User: The target is the lipopolysaccharide export system protein LptA from Cellvibrionaceae, and the binder is a 69-residue minibinder.
Target sequence: MNLNKLAAFATLALTLAGFSPALFALASDKSQPIYISSDRAERNEKLGVTTYTGSVEMNQGTLQIHADKVVIHSINNEITRIIATGSPAEYQQKPATDKQLVIARGNKIEYLLDTEKLHLTGNASLRQGDGTMLTGKLINYDTKESVVRAEGNTNSSAPERIHMVIPPKAKAEPQNNSSSSSSNPSQ
Starting binder: MKLDISGFPKDSEVEIVDEETGEREIVTAKEFEENQEEYMKRLGSNYAFIYDPKKNKLTIIKLPEPEEE

Predicted structure:
Amino acid sequence: MNLNKLAAFATLALTLAGFSPALFALASDKSQPIYISSDRAERNEKLGVTTYTGSVEMNQGTLQIHADKVVIHSINNEITRIIATGSPAEYQQKPATDKQLVIARGNKIEYLLDTEKLHLTGNASLRQGDGTMLTGKLINYDTKESVVRAEGNTNSSAPERIHMVIPPKAKAEPQNNSSSSSSNPSQ
Amino acid sequence: MKLDISGFPKDSEVEIVDEETGEREIVTAKEFEENQEEYMKRLGSNYAFIYDPKKNKLTIIKLPEPEEE
Repeated sequence: MNLNKLAAFATLALTLAGFSPALFALASDKSQPIYISSDRAERNEKLGVTTYTGSVEMNQGTLQIHADKVVIHSINNEITRIIATGSPAEYQQKPATDKQLVIARGNKIEYLLDTEKLHLTGNASLRQGDGTMLTGKLINYDTKESVVRAEGNTNSSAPERIHMVIPPKAKAEPQNNSSSSSSNPSQ
Repeated sequence: MKLDISGFPKDSEVEIVDEETGEREIVTAKEFEENQEEYMKRLGSNYAFIYDPKKNKLTIIKLPEPEEE
């Protein structure tokens, strides 16, 4: 008798519940709890700066940072900027459900949360889930637009060359494995 | 220096920019890849790459002298 009412009610309830909590939890790392472990921590309340040193591990949702030192800047109790340093420092995040995983390394990593920009300095590397990879002296990544800029230098005593891979992505037909890609015969 | 741009269609455009002079040159991904050593020589020791996957665009920039004291 009331199967249509029962189905409509269940569908509506599932839609509301499924959309709200799941999308919110996955779509916004900023709203997730922050877990930090380190050997030392120091907070300057006037500047809104917290400094963590010694085997630092930070997690907030999908955001993961591993470094020797992490400096967190906050305004109104919101993190606006994270500076990680290490040998190398590591950053990983999936910024949104419709965006790729990003893995970044560098001697210094600066993440600007309000502009969604990532700055890597010193033996920098950035890898995306589609296999795109860059290395260089300096890498700037716009996580919102997915635009990456890498800088290199080849004439120093310790060159930080750009190494860049942009894998095929038009159709997923090519077998993409490392053993079958005799990539450059001119090597 | 190695660039693997096999993900670009061969007729895709690669823009080469001299940041000091503002000169710009557009080549195909095929032309760039086949002559990569020559193009990279022209860039000198300081250069940048800008990759925009949404526009399927690669820009290569010759930067000015590396460091100031």
Structures and outcomes here are all computed; no assay has measured any of them. Trial 1 is Phe8→Leu, in a loop near the binder's N-terminus. Is predicted binding lower or higher after it?

Advisor: Higher, by prediction, so this becomes the incumbent. Phe8 rests against the target's Ile166, and Leu8 keeps that contact. Nearby, binder Ser6 now touches target Pro168, and Tyr47 gains a side-chain H-bond to the backbone of target Ile162. Perhaps the smaller greasy side chain lets its neighbours settle better.

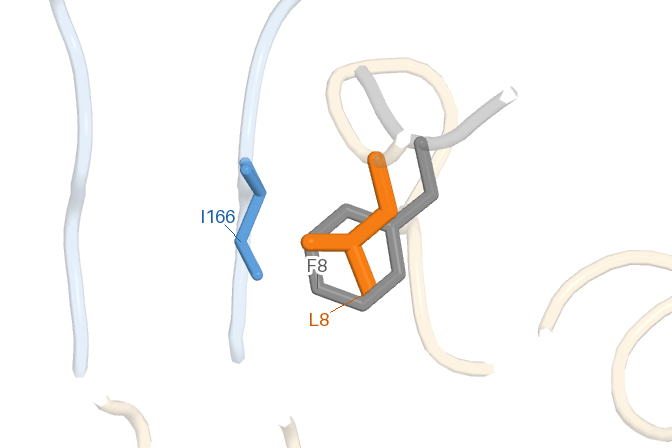
Phe8→Leu beside target Ile166, with the old side chain gray, the new one orange and the target blue. These views use one predicted model apiece and draw its polar contacts as dashes; only those that persist from model to model count as bonds in the text.

User: Trial 2 is Tyr47→Trp, on binder strand 3. What is the expected binding outcome?

Advisor: Probably much diminished binding, so the incumbent stays. Tyr47 pairs with target Gly152 through its backbone, lies against Gly152, Asn153, Thr154 and Ile162, and H-bonds to the backbone of Ile162. Trp47 keeps only the Ile162 packing. The larger ring, without tyrosine's hydroxyl, seems poorly accommodated in this version of the binder.

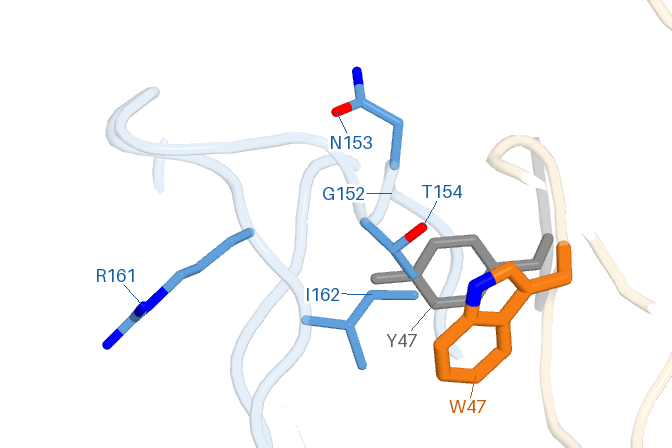
Tyr47→Trp near target Gly152, Asn153, Thr154, Arg161 and Ile162.

User: Trial 3 is Tyr47→Glu, at the same position. Keep, cut, or indifferent?

Advisor: Cut; predicted binding worsens greatly. The model no longer settles on a reliable bound arrangement, so there are no new contacts to read. A likely reason is that glutamate swaps a broad aromatic ring for a charged chain, which is poorly suited to packing on Ile162.

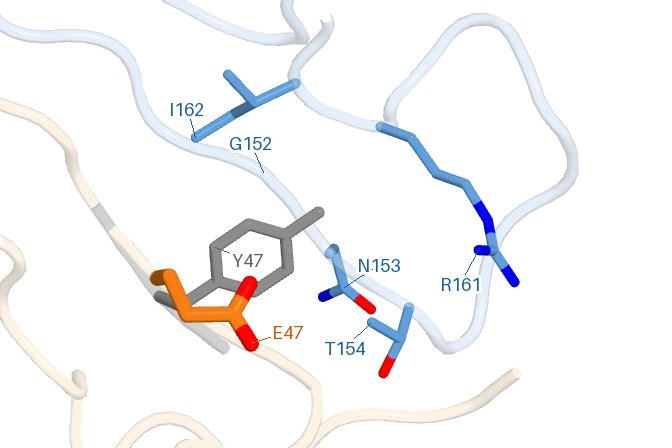
Tyr47→Glu laid onto the earlier design's pose, near target Gly152, Asn153, Thr154, Arg161 and Ile162.

User: Trial 4 is Ser6→Leu, in the N-terminal loop. Lower or higher predicted binding?

Advisor: Far lower, and the incumbent stands. Ser6 is a small polar residue touching target Pro168. With Leu6 the predicted complex loses its definition. A greasy side chain might have been expected to suit proline, so the contacts alone don't explain this.

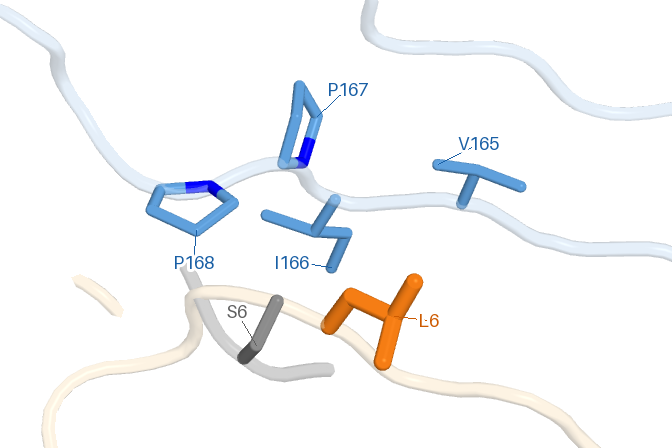
Ser6→Leu laid onto the earlier design's pose, near target Val165, Ile166, Pro167 and Pro168.

User: Trial 5 pairs Phe49→Lys with Tyr51→His, both on strand 3. What binding outcome is expected?

Advisor: Probably far weaker binding, with the incumbent unchanged. Phe49 packs on target Ile162 and Met164 and pairs by backbone with Ala150. Tyr51 packs on Thr132 and Ile166 and pairs with Val148. The double mutant gives no dependable pose. Putting a charged lysine where Phe49 met greasy residues may hurt, but the two mutations can't be separated.

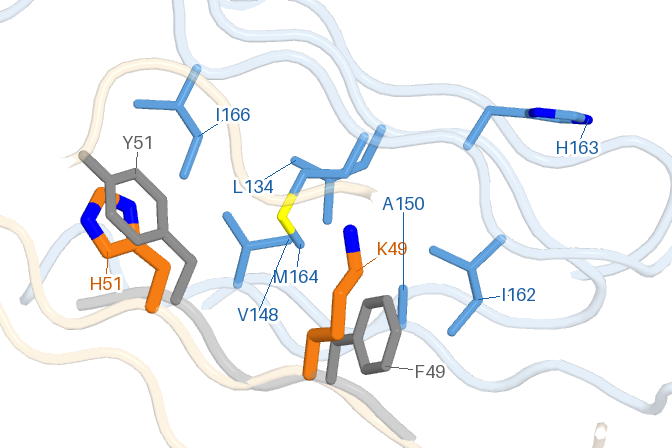
Phe49→Lys and Tyr51→His laid onto the earlier design's pose, near target Leu134, Val148, Ala150, Ile162, His163, Met164 and Ile166.

User: Trial 6 pairs Tyr47→Trp with Pro53→Ile, which lies in the loop after strand 3. Keep, cut, or indifferent?

Advisor: Keep; predicted binding improves, and this is the new incumbent. Trp47 now holds the backbone pairing with target Gly152 and packs on Gly152, Asn153, Thr154 and His163. Pro53 touched only Ser146; Ile53 adds Val148 and a backbone H-bond with Ser146. Binder Met1 and Lys2 also reach His163, Lys2 pairing by backbone with it and Arg161. Trp47 alone did badly in trial 2, so the gain depends on the company it keeps; Ile53 alone is untested.

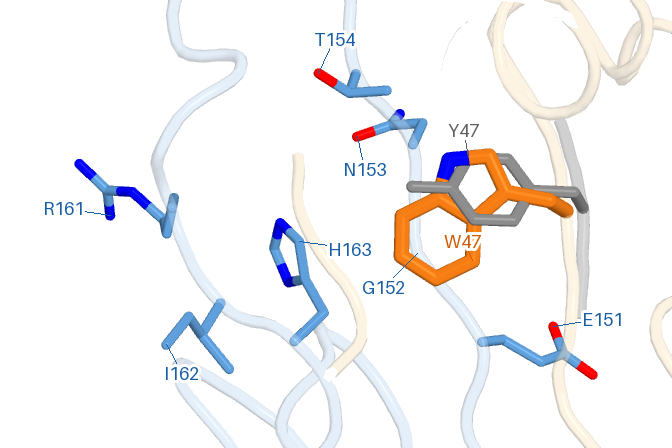
Tyr47→Trp, from the pair with Pro53→Ile, near target Glu151, Gly152, Asn153, Thr154, Arg161, Ile162 and His163.

User: Trial 7 is Leu8→Phe, restoring the starting residue in the N-terminal loop. Lower or higher predicted binding?

Advisor: Far lower, so Leu8 stays. It packs on target Ile166, and with Phe8 the model finds no convincing bound state. This agrees with trial 1: the bulkier aromatic ring appears to fit less well here than leucine.

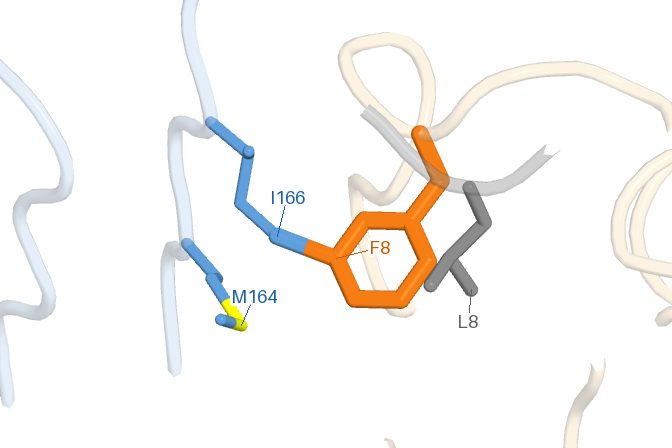
Leu8→Phe near target Met164 and Ile166.

User: Trial 8 is Tyr51→Phe, on strand 3, which removes only a hydroxyl. What is the expected outcome?

Advisor: Probably greatly diminished binding; the incumbent remains. Tyr51 packs on target Thr132 and Ile166 and H-bonds to Lys169. Phe51 keeps the backbone pairing with Val148 and packs on Met164 and Ile166, but loses Lys169 and Thr132. The N-terminal contacts of Met1 and Lys2 vanish too. The missing hydroxyl is a plausible cause, since phenylalanine cannot replace that H-bond.

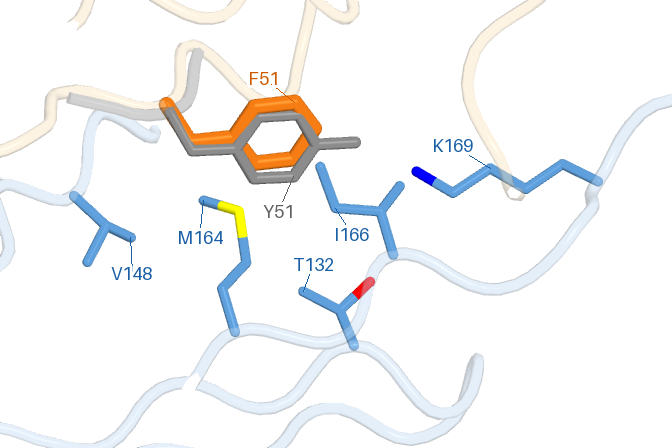
Tyr51→Phe near target Thr132, Val148, Met164, Ile166 and Lys169.

User: Trial 9 pairs Ser6→Asp, in the N-terminal loop, with Asn56→Gly, on strand 4. Keep, cut, or indifferent?

Advisor: Cut; predicted binding drops sharply. Ser6 packs on target Pro168, while Asp6 only grazes Ile166 and Pro168. Asn56 packs on Lys169, and Gly56, having no side chain, makes no lasting contact. The Met1 and Lys2 contacts go as well. Either mutation could be responsible.

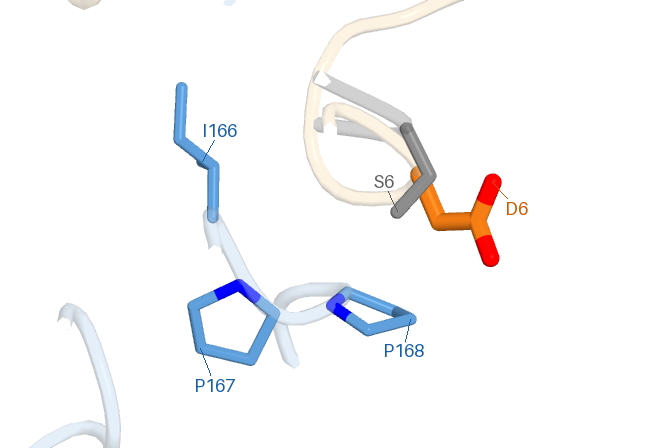
Ser6→Asp, from the pair with Asn56→Gly, near target Ile166, Pro167 and Pro168.

User: Trial 10 is Ile61→Asp, on strand 4, close to target Arg149. Lower or higher predicted binding?

Advisor: Lower, and the incumbent holds. Ile61 makes only slight contact with Arg149. Asp61 forms a salt bridge with it, as opposite charges should, and binder Glu19 forms another. Yet Met1 and Lys2 lose their contacts with target Arg161 and His163, which may cost more than the new charge pairs return.

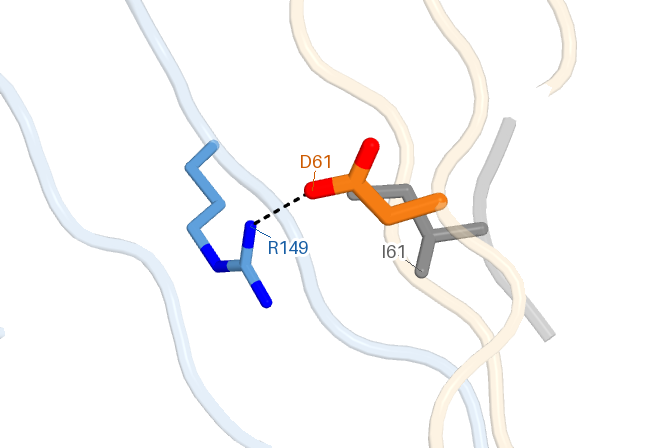
Ile61→Asp near target Arg149.

User: Trial 11 pairs Leu58→Tyr, on strand 4, with Leu63→Tyr, in the loop beyond it. What outcome is expected?

Advisor: Probably much poorer binding, so neither mutation is carried forward. Leu58 packs on target Met164 and Leu63 on Glu151; with two tyrosines the pose becomes unreliable. Added bulk and polarity at Leu58 may disturb a greasy contact, but the pair leaves the blame unassigned.

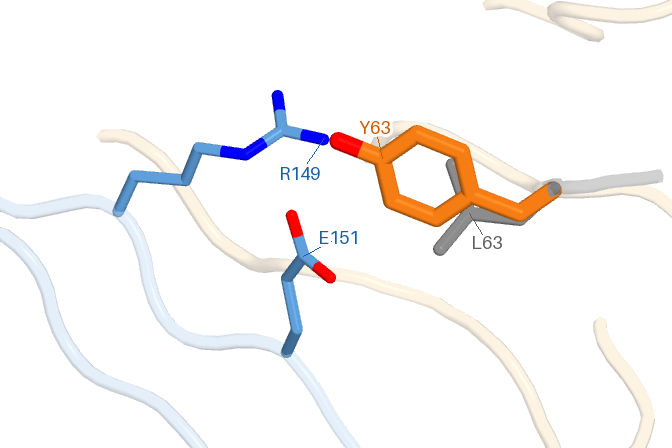
Leu63→Tyr, from the pair with Leu58→Tyr, laid onto the earlier design's pose near target Arg149 and Glu151.

User: Trial 12 pairs Ser6→Asp with Ala48→Tyr, on strand 3. Keep, cut, or indifferent?

Advisor: Cut; predicted binding falls a long way. Ser6 touches target Pro168 and Ala48 sits against Glu151, but the double mutant has no trustworthy pose. Tyrosine is much larger than alanine and may crowd that spot. Asp6 appears in a second losing pair, though still never by itself.

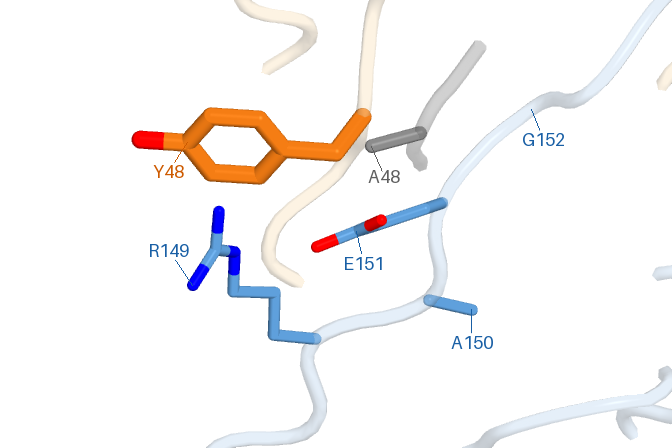
Ala48→Tyr, from the pair with Ser6→Asp, near target Arg149, Ala150, Glu151 and Gly152.

User: Trial 13 pairs Leu8→Trp with Ala48→Val. Lower or higher predicted binding?

Advisor: Far lower; the incumbent is untouched. Leu8's contact with target Ile166 and Ala48's with Glu151 can no longer be placed with confidence. Trp8 is another large aromatic where Phe8 already did poorly, so it is a reasonable suspect, but Val48 can't be cleared.

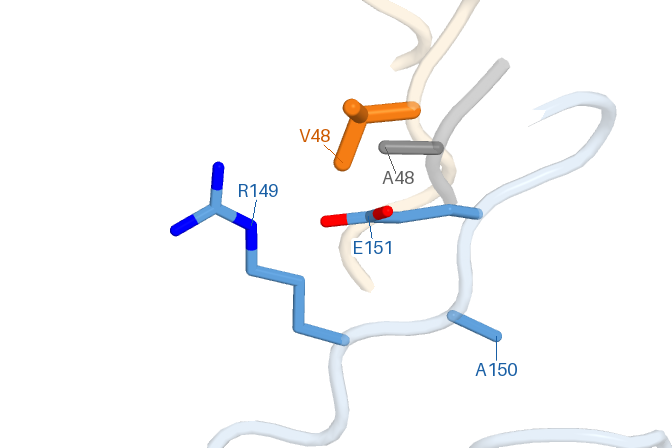
Ala48→Val, from the pair with Leu8→Trp, near target Arg149, Ala150 and Glu151.

User: Trial 14 is Asn56→Arg, on strand 4. What is the expected outcome?

Advisor: Probably diminished binding, so Asn56 stays. It packs on target Lys169. Arg56 does too, and adds a side-chain H-bond to the backbone of Pro167. But arginine and Lys169 are both positive, a likely source of repulsion, and Lys2 loses its backbone pairing with Arg161 and His163.

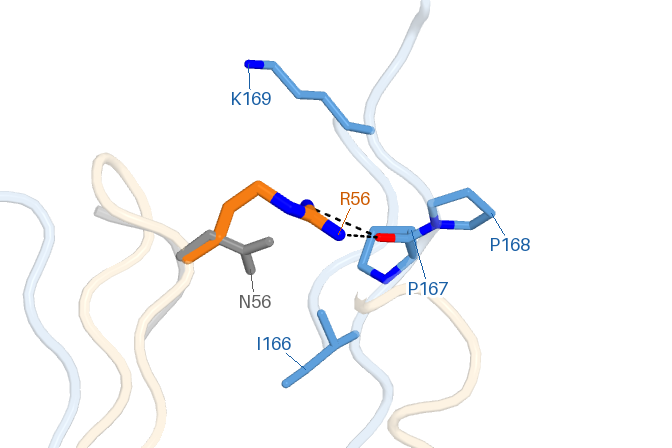
Asn56→Arg near target Ile166, Pro167, Pro168 and Lys169.

User: Trial 15 is Pro64→Ala, in the loop near the C-terminus. Keep, cut, or indifferent?

Advisor: Keep; predicted binding improves, and this is the new incumbent. Neither Pro64 nor Ala64 has a steady contact with the target, so the interface doesn't explain the gain. An effect within the binder itself is possible, but nothing here shows it.

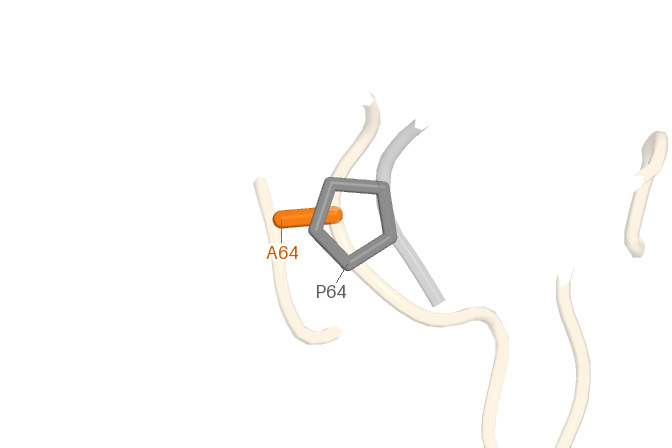
Pro64→Ala, with no target residue close enough to be drawn.

User: Trial 16 is Asp4→Leu, in the N-terminal loop. Lower or higher predicted binding?

Advisor: Far lower, and Asp4 remains. It pairs by backbone with target Met164 and Ile166 and packs on Val165. Leu4 leaves no well-defined complex. It trades a charged side chain for a greasy one, but the listed contacts don't show why the aspartate matters.

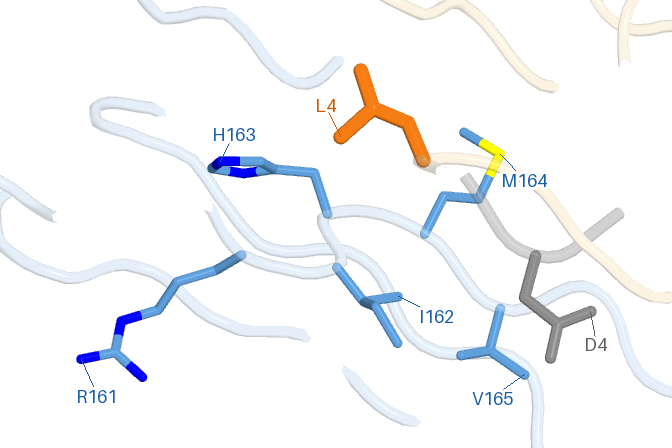
Asp4→Leu laid onto the earlier design's pose, near target Arg161, Ile162, His163, Met164 and Val165.

User: Trial 17 pairs Phe49→Tyr, on strand 3, with Leu63→Gln, in the loop after strand 4. What outcome is expected?

Advisor: Probably diminished binding; the incumbent stands. Tyr49 keeps the Ala150 pairing and Met164 packing, and adds side-chain H-bonds to the backbone of target Thr135 and His163. Gln63 H-bonds to Arg149, which Leu63 barely met. The contacts look richer, so they don't account for the loss, and the pair hides which mutation matters.

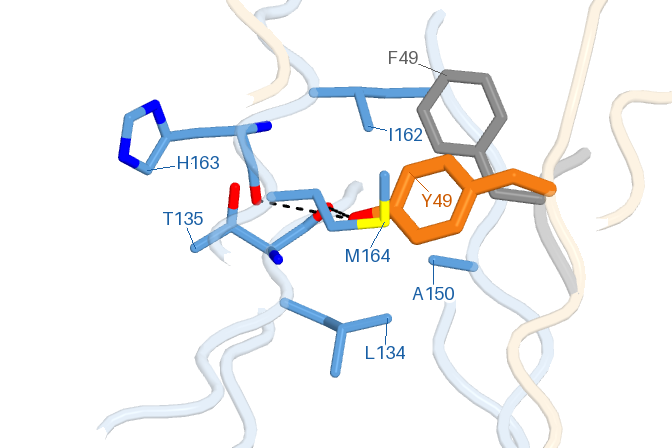
Phe49→Tyr, from the pair with Leu63→Gln, near target Leu134, Thr135, Ala150, Ile162, His163 and Met164.

User: Which design finishes as the best?

Advisor: The one from trial 15, predicted to bind far better than the start. It carries Phe8→Leu, Tyr47→Trp, Pro53→Ile and Pro64→Ala.
Final design: MKLDISGLPKDSEVEIVDEETGEREIVTAKEFEENQEEYMKRLGSNWAFIYDIKKNKLTIIKLAEPEEE

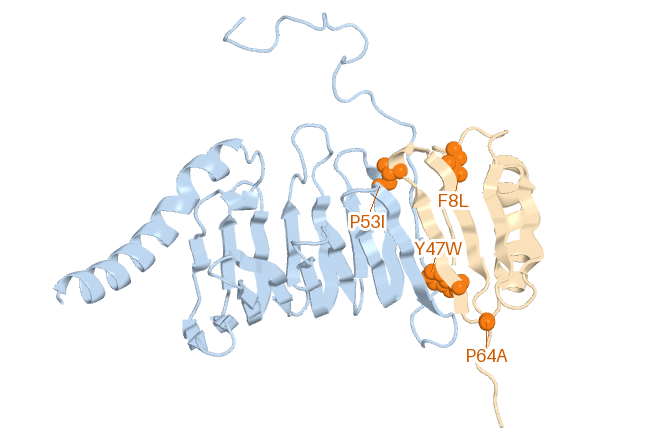
The whole final complex, target pale blue and binder pale orange, with side chains that differ from the start as orange spheres.

User: So what does this target want from a binder?

Advisor: The predictions favor a strand, binder residues 47 to 51, pairing with target residues 148 to 152, plus an N-terminal loop lying along target residues 161 to 168.

On the strand, position 47 wants a broad aromatic: Tyr works, Glu fails, and Trp pays off only alongside Ile53. Position 49 favors Phe; Lys and Tyr both lose, though each was tested in a pair. Position 51 wants Tyr, hydroxyl included, to reach Lys169. Ala48 is best left small, on paired evidence. Ile53 suits Ser146 and Val148, but only its combination with Trp47 is tested.

In the loop, position 8 wants compact, greasy Leu rather than a large aromatic. Ser6 and Asp4 are best left alone: Leu fails at both, and Asp at 6 loses in two pairs. On strand 4, Leu58 is the safer choice against Met164, again from a pair, and Asn56 is preferable to Arg beside Lys169.

Avoid charge on the greasy patches, and avoid judging a mutation by its own new contacts. Asp61 and Arg56 each gain a bond, yet both lose predicted binding as contacts at the N-terminus slip away. Ala64 is the reverse: it helps without touching the target, for reasons that remain open.